Antibody mutations against 6-carboxy-5,6,7,8-tetrahydropterin synthase

A loop tyrosine, offering both an aromatic ring and a hydrogen-bonding hydroxyl, marks this site on 6-carboxy-5,6,7,8-tetrahydropterin synthase from Nitrospinota. The binder is an antibody Fv. Every structure and binding outcome here is computed, and none is measured.

Target sequence: MYEVYVTTRFSAAHQLRGYDGKYENLHGHNWTASVTVEAKELDEIGVGIDFVELKRMVDDFLSKLDYHNINEVPPFDTQNPSAENIARWLFKQLEAAIDKQHARVKRVEVYETPESGAAYFE

Starting antibody: VH: QVQLVQSGAEVKKPGSSVKVSCKASGYTFGKGDIHWVRQAPGQGLEWMGEIMPGVGYADYNQRFKGRVTITADESTSTAYMELSSLRSEDTAVYYCARFISGGSFALDIWGQGTLVTVSS VL: DIVMTQTPLSLSVTPGQPASISCRSSQSFGRPIFDPDLHWYLQKPGQSPQLLIYEVSNRASGVPDRFSGSGSGTDFTLKISRVEAEDVGVYYCMQILQEPYTFGQGTKLEIK

Predicted complex (target, then binder):
Amino acid sequence: MYEVYVTTRFSAAHQLRGYDGKYENLHGHNWTASVTVEAKELDEIGVGIDFVELKRMVDDFLSKLDYHNINEVPPFDTQNPSAENIARWLFKQLEAAIDKQHARVKRVEVYETPESGAAYFE
Amino acid sequence: QVQLVQSGAEVKKPGSSVKVSCKASGYTFGKGDIHWVRQAPGQGLEWMGEIMPGVGYADYNQRFKGRVTITADESTSTAYMELSSLRSEDTAVYYCARFISGGSFALDIWGQGTLVTVSS
Amino acid sequence: DIVMTQTPLSLSVTPGQPASISCRSSQSFGRPIFDPDLHWYLQKPGQSPQLLIYEVSNRASGVPDRFSGSGSGTDFTLKISRVEAEDVGVYYCMQILQEPYTFGQGTKLEIK
């Protein structure tokens, strides 16, 4: 088994909704996402998955968040855009898009700061 | 061509305010954070704050909190930095710069700078 | 605030000779995935700063391959393999790991 990962960044703001429906203050972050994919075999040139293609796929999904208030982007218009929920969302988007015959999404990490992040894996 | 064009030099008295403009062209204004950096004569670079124009979120270096306001007008593709309660120590060249996400978070395009001179 | 300390603050170099500039952070960048929050800028005489090296080691568009960057954690280095007259100016490292973002003090490069 081989693991291949890409790291990418996006700039976005979010605010979390409390139990009483009140929002925290809007906060902007330079987010970091790290996506790990598992491959069983290498191709004839020794590549498990193309880094450029994987990064492009991740960046396509994250482009929906980049330079946005994440609270305005479904599903985060109703679900709190916590690092945990963003990680799970990205995992599920990638899982649906990837060629499952050759690879599977293993882990997504999302950091709102270097000190604060969440991971989702199955 | 991506450009940031700033307003002209200003001479101000202590206690007054200055508002520097930064007009962007050649890219989608909401697709890049604008940062403000100043440089006192013969000195290094000092980050002042930023704005995400499409979101309306601004954040500031705490040493300027209460004196700096950063705004943006999407209809004119222009960012503004206003510094109030000016002191002689605020004499500097003020730069705006574009901060592009997508993995690098670097200030890749800079305005030409705006000299603000504070003297009595 | 993260303090970025550059050494040397001034450098006088004979054309064709190498130069090396160190940038030390008061706080570790921690995990290697955060090292990319370190950039280098060059301010030529009378000009605005310009991006030189981004994410530790990537040259910005149009930057000659005689410039290289390296480092991790707390210690980052900019190298010029063969200094040319056009390299004159002040070099700054910048961290974006944590607000407020901060620059090093600058290293002035002059030709001997």

Numbering is sequential along each chain, not by an antibody scheme. Each variant is made from, and compared with, the template, meaning the best design so far.

What does heavy-chain Ile100Phe + Gly102Leu, in CDR-H3, do to the starting antibody?

Result: Predicted binding is stronger, and this variant becomes the template. Gly102 only grazes target Arg9, whereas leucine reaches target Asp59, Ser63 and Asp66. Position 100 stays marginal to target Tyr67. Added leucine contact may explain the gain, though neither mutation is tested alone.

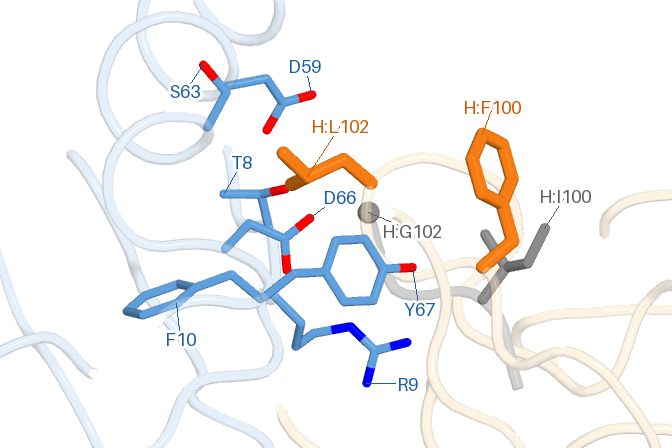
Heavy-chain Ile100Phe + Gly102Leu near target Asp59, Ser63, Asp66 and Tyr67, with old side chains gray, new ones orange and target residues blue. Here and below, any dashes link polar atoms that lie close in one sampled model; a bond that most other predictions lack is treated as absent in the text.

How does heavy-chain Gly30Leu + Val55Ile fare?

Result: It is predicted to bind more weakly. In CDR-H1, position 30 still hardly meets target Tyr67. In CDR-H2, Ile55 keeps target His68 and trades Asn69 for Ala13 and Tyr67. Heavy-chain Met52 loses target Ser11 and Ala12, suggesting that extra bulk displaces the loop.

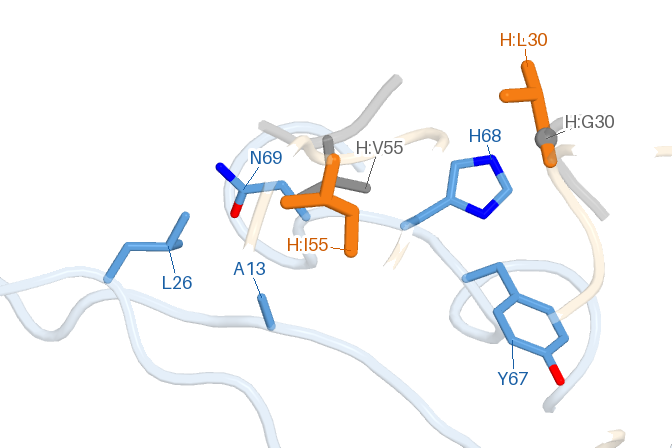
Heavy-chain Gly30Leu + Val55Ile near target Ala13, Tyr67, His68 and Asn69.

What follows from heavy-chain Met52Ile + Gly54Lys with light-chain Asp37Phe?

Result: The combination is predicted to be advantageous and becomes the template. In CDR-H2, Ile52 keeps target Ala12 and exchanges Ser11 for Tyr67, while Lys54 reaches target His68, which glycine did not. In CDR-L1, Phe37 replaces a salt bridge to target Arg9 with packing against Arg9 and Asn30. Broader packing may outweigh the lost charge pair.

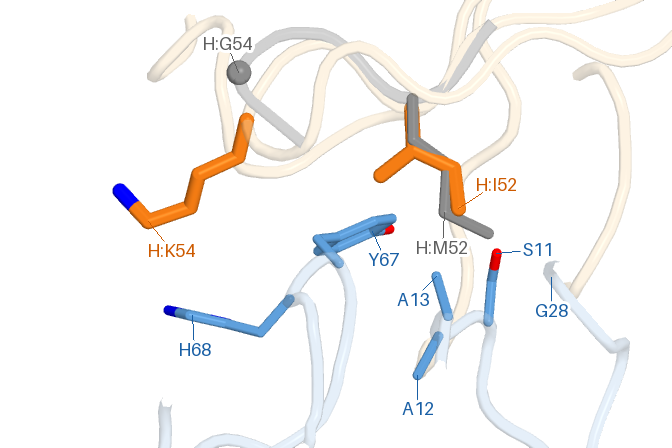
Heavy-chain Met52Ile + Gly54Lys near target Ala12, Tyr67 and His68.

What about heavy-chain Ser101Phe + Leu102His with light-chain Leu97Lys?

Result: Predicted binding is greatly reduced. Phe101 still touches target Ser11 and Tyr67 but loses serine's hydrogen bonds to both and to Asp66. His102 gives up leucine's contacts with target Phe10, Ser63 and Asp66. In CDR-L3, Lys97 leaves target Pro114 for a salt bridge with Glu115, apparently too little compensation.

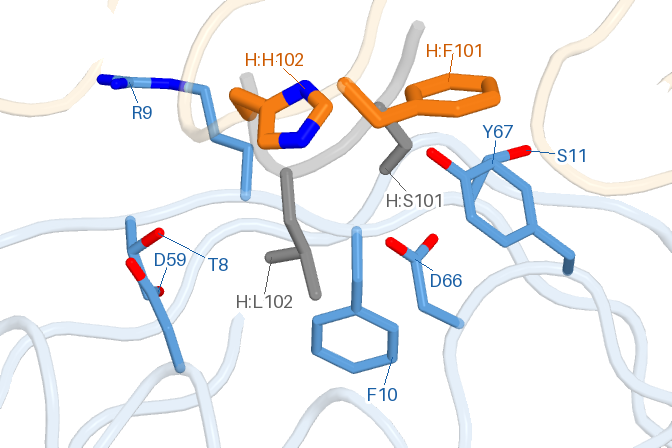
Heavy-chain Ser101Phe + Leu102His near target Ser11, Asp66 and Tyr67.

How does heavy-chain Leu102Tyr with light-chain Ile96Thr + Leu97Val compare?

Result: The calculation strongly disfavors it. Tyr102 holds no steady contact, Thr96 loses a faint touch on target Asn30, and Val97 retains target Pro114. A ring at heavy-chain 102 may fit less well than leucine's branched chain.

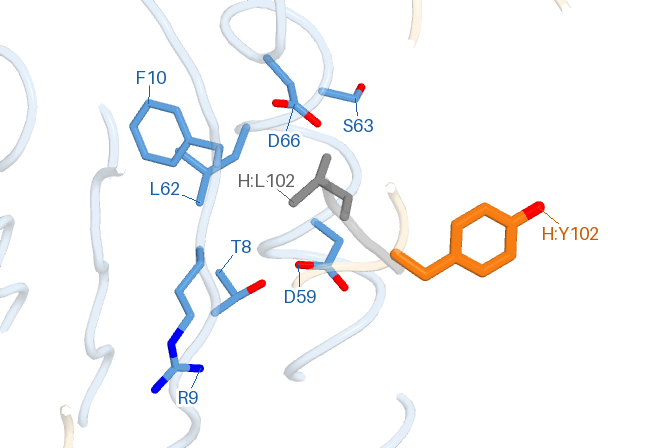
Heavy-chain Leu102Tyr near target Phe10, Ser63 and Asp66.

What happens with heavy-chain Gly32Tyr and light-chain Arg31Asn + Ile33Met?

Result: Predicted binding is much weaker. In CDR-L1, the short, neutral Asn31 loses arginine's salt bridge to target Glu109 and hydrogen bond to Tyr111. Met33 keeps target Tyr111 but drops Thr7 and Thr32. These losses seem to outweigh the closer contact of heavy-chain Tyr32 with target Tyr67.

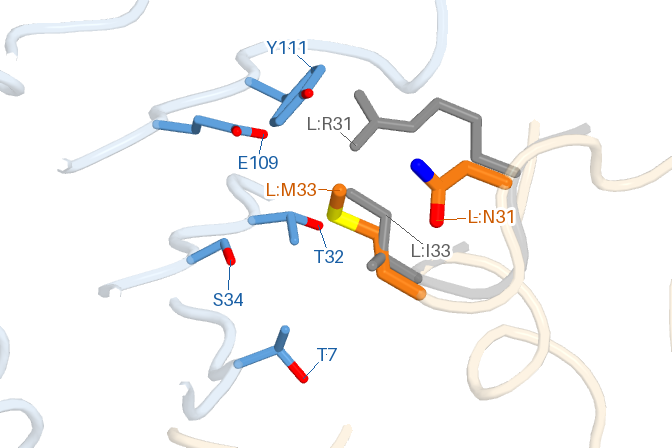
Light-chain Arg31Asn + Ile33Met near target Thr7, Thr32, Glu109 and Tyr111.

What is the effect of heavy-chain Ser101Thr + Phe105Ile with light-chain Ile33Glu?

Result: It is predicted to be very damaging. Thr101 keeps hydrogen bonds to target Asp66 and Tyr67 but not to the Ser11 backbone. Also in CDR-H3, Ile105 retains target Arg9 while losing Phe10 and Asn30. Light-chain Glu33 gains a backbone hydrogen bond to target Arg9, but loses isoleucine's packing and sits near target Glu109, which probably repels it.

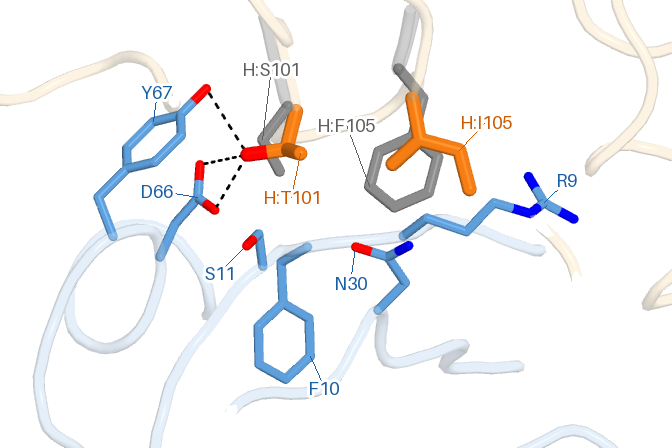
Heavy-chain Ser101Thr + Phe105Ile near target Phe10, Ser11, Asn30 and Asp66.

How does heavy-chain Phe99His with light-chain Gln27Lys + Phe37Leu perform?

Result: Predicted binding is improved, and all three mutations join the template. His99 rests against target Tyr67, which phenylalanine only brushed. Lys27, in CDR-L1, turns a faint contact with target Glu115 into a salt bridge, and Leu37 keeps target Arg9 but releases Asn30. Heavy-chain Glu50 and Ser101 gain hydrogen bonds to target Asn30 and Tyr67, respectively. Better polar pairing is a plausible shared cause.

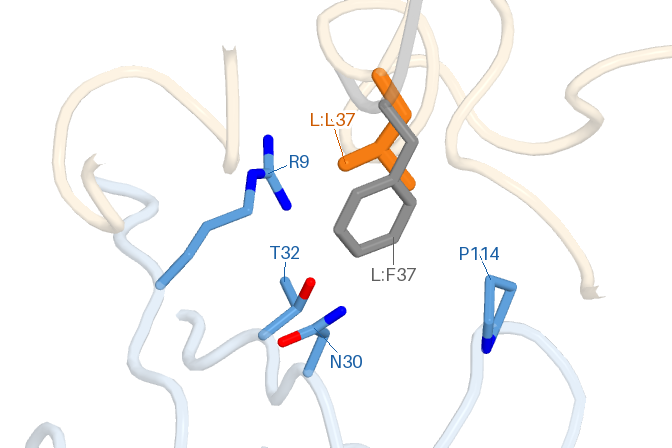
Light-chain Phe37Leu near target Arg9 and Asn30.

What does heavy-chain Gly32Ser + Tyr57Phe + Phe105Tyr do?

Result: Predicted binding is reduced. Ser32 loses a slight touch on target Tyr67, Phe57 keeps target Leu26, His27 and Gly28, and Tyr105 adds hydrogen bonds to the backbone of target Phe10 and Trp31. These contacts do not explain the decline, though heavy-chain Glu50 and Ser101 lose their bonds to target Asn30 and Ser11.

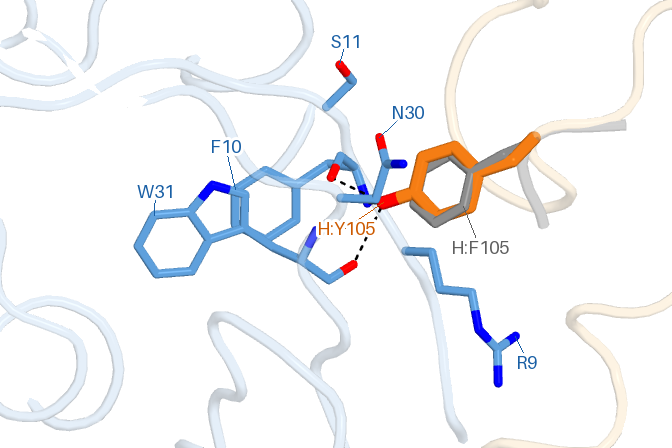
Heavy-chain Phe105Tyr near target Phe10, Asn30 and Trp31.

Where does heavy-chain Asp33Glu + Val55Ile + Phe105Trp lead?

Result: This variant is predicted to bind far more weakly. Glu33, in CDR-H1, preserves contacts with target Ser11 and Tyr67, and Ile55 loses target Ala13. Trp105 adds target Trp31 and a hydrogen bond to Ser11. The larger side chains may crowd their neighbors, since heavy-chain Glu50 loses its bond to target Asn30 and heavy-chain Ile52 leaves target Ala12.

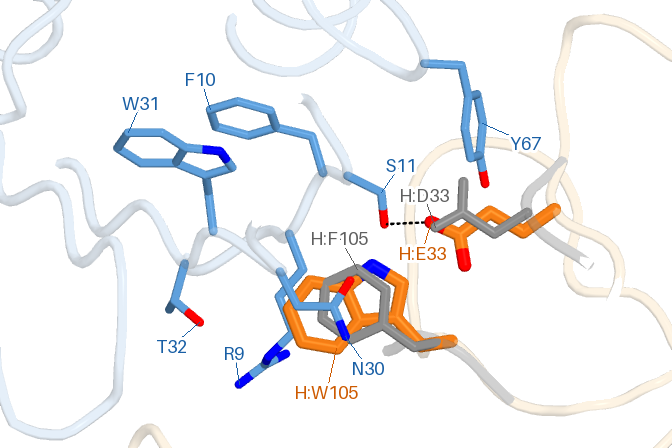
Heavy-chain Asp33Glu + Phe105Trp near target Ser11, Trp31 and Tyr67.

How does heavy-chain Gly32Ser + Phe100Leu + Ser101Glu turn out?

Result: It is heavily disfavored by the calculation. Positions 32 and 100 have little contact before or after. Glu101 forfeits serine's hydrogen bonds to target Ser11, Asp66 and Tyr67, and merely skims Asp66. A longer, acidic side chain probably suits this spot beside an aspartate poorly.

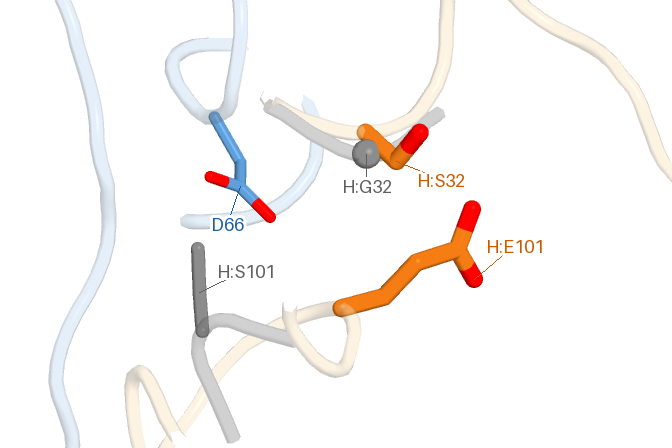
Heavy-chain Gly32Ser + Ser101Glu with target Asp66, the old binder overlaid on the new pose.

What comes of heavy-chain Tyr57Ile + Phe105Ser with light-chain Ile96Gln?

Result: Predicted binding is far weaker. The antibody cannot be placed reliably, so its new contacts are unknown. Light-chain Ile96 is peripheral in the template, making the likelier cause the removal of rings that cover target Leu26 to Gly28, Arg9 to Ser11, and Asn30.

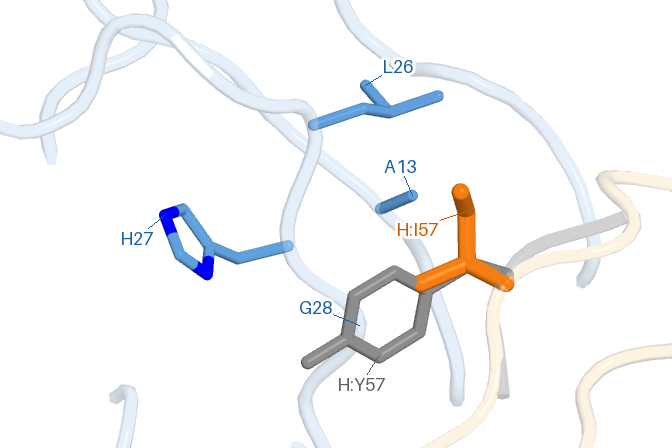
Heavy-chain Tyr57Ile with target Leu26, His27 and Gly28.

What about heavy-chain Phe105Val with light-chain Gln98Tyr + Tyr101Trp?

Result: The set is predicted to be damaging. The smaller Val105 keeps only target Asn30, losing Arg9, Phe10 and Ser11. In CDR-L3, Trp101 lacks tyrosine's hydrogen bond to target Asn30. Tyr98 gains contact with target Pro114 and a hydrogen bond to Glu115, seemingly not enough to compensate.

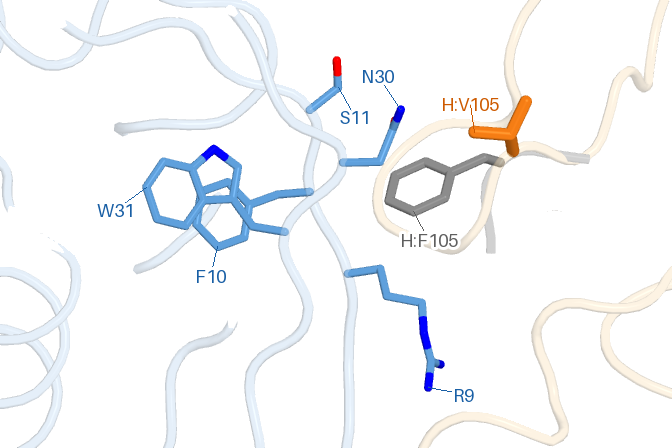
Heavy-chain Phe105Val near target Arg9, Phe10, Ser11 and Asn30.

How does heavy-chain Tyr57Arg + Leu102Phe with light-chain Ile33Leu fare?

Result: Predicted binding is sharply reduced. No dependable model of the complex emerges, so the cause is uncertain. In the template, Tyr57 lies along target Leu26 to Gly28, Leu102 meets target Asp59, and Ile33 engages target Arg9 and Tyr111. Any of these fits could be disturbed.

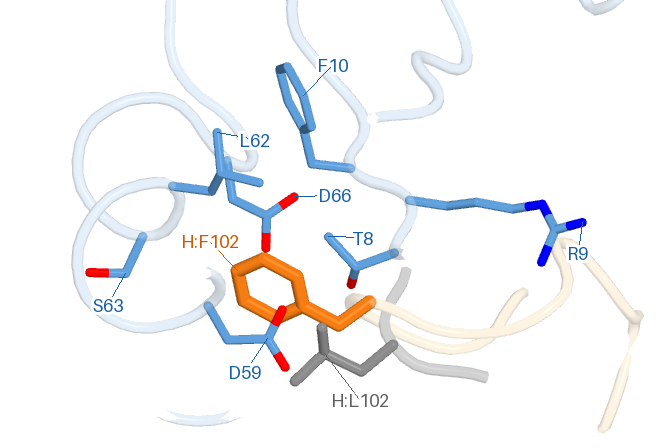
Heavy-chain Leu102Phe with target Asp59, Ser63 and Asp66.

What happens with heavy-chain Tyr57Val and light-chain Arg31Gly + Tyr101Asp?

Result: The calculation disfavors this variant. Val57 keeps target Leu26 and His27 but misses Gly28. Gly31 loses the links to target Glu109 and Tyr111, and Asp101 loses the hydrogen bond to target Asn30. The shorter residues probably cannot reach these partners.

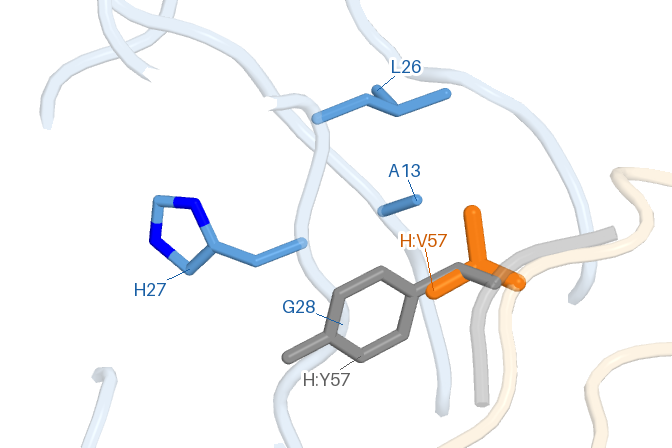
Heavy-chain Tyr57Val near target Leu26, His27 and Gly28.

The best design overall carries heavy-chain Met52Ile + Gly54Lys + Phe99His + Ile100Phe + Gly102Leu and light-chain Gln27Lys + Asp37Leu. It is predicted to bind much more tightly than the starting antibody, with a confidently modelled interface.

Final antibody: VH: QVQLVQSGAEVKKPGSSVKVSCKASGYTFGKGDIHWVRQAPGQGLEWMGEIIPKVGYADYNQRFKGRVTITADESTSTAYMELSSLRSEDTAVYYCARHFSLGSFALDIWGQGTLVTVSS VL: DIVMTQTPLSLSVTPGQPASISCRSSKSFGRPIFDPLLHWYLQKPGQSPQLLIYEVSNRASGVPDRFSGSGSGTDFTLKISRVEAEDVGVYYCMQILQEPYTFGQGTKLEIK

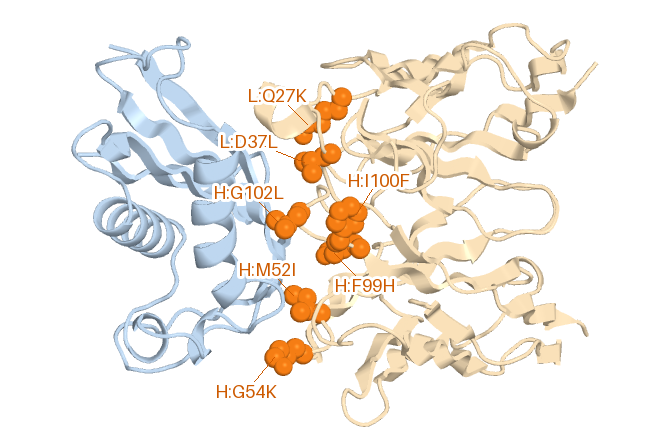
The final complex, with the target pale blue, the binder pale orange and side chains that differ from the start as orange spheres.

What does this target want from a binder? Because mutations come in groups, individual preferences are inferences. In the heavy chain, the predictions favor a small hydroxyl at Ser101 for target Ser11, Asp66 and Tyr67, with aliphatic Leu102 beside it. They favor aromatic Phe105 against target Arg9 to Ser11 and Asn30, and Tyr57 along target Leu26 to Gly28. Heavy-chain Ile52, His99 and Lys54 add packing around target Tyr67 and His68.

In the light chain, the predictions favor positive Arg31 and Lys27 opposite target Glu109 and Glu115, hydrophobic Ile33, Leu37 and Leu97 against target Tyr111, Arg9 and Pro114, and Tyr101 hydrogen bonding to target Asn30.

They disfavor variants that enlarge heavy-chain Val55 or Ser101, put a ring at heavy-chain 102, remove light-chain Arg31 or place an acid near target Glu109. Every variant replacing heavy-chain Tyr57 or Phe105, even with another aromatic residue, has weaker predicted binding.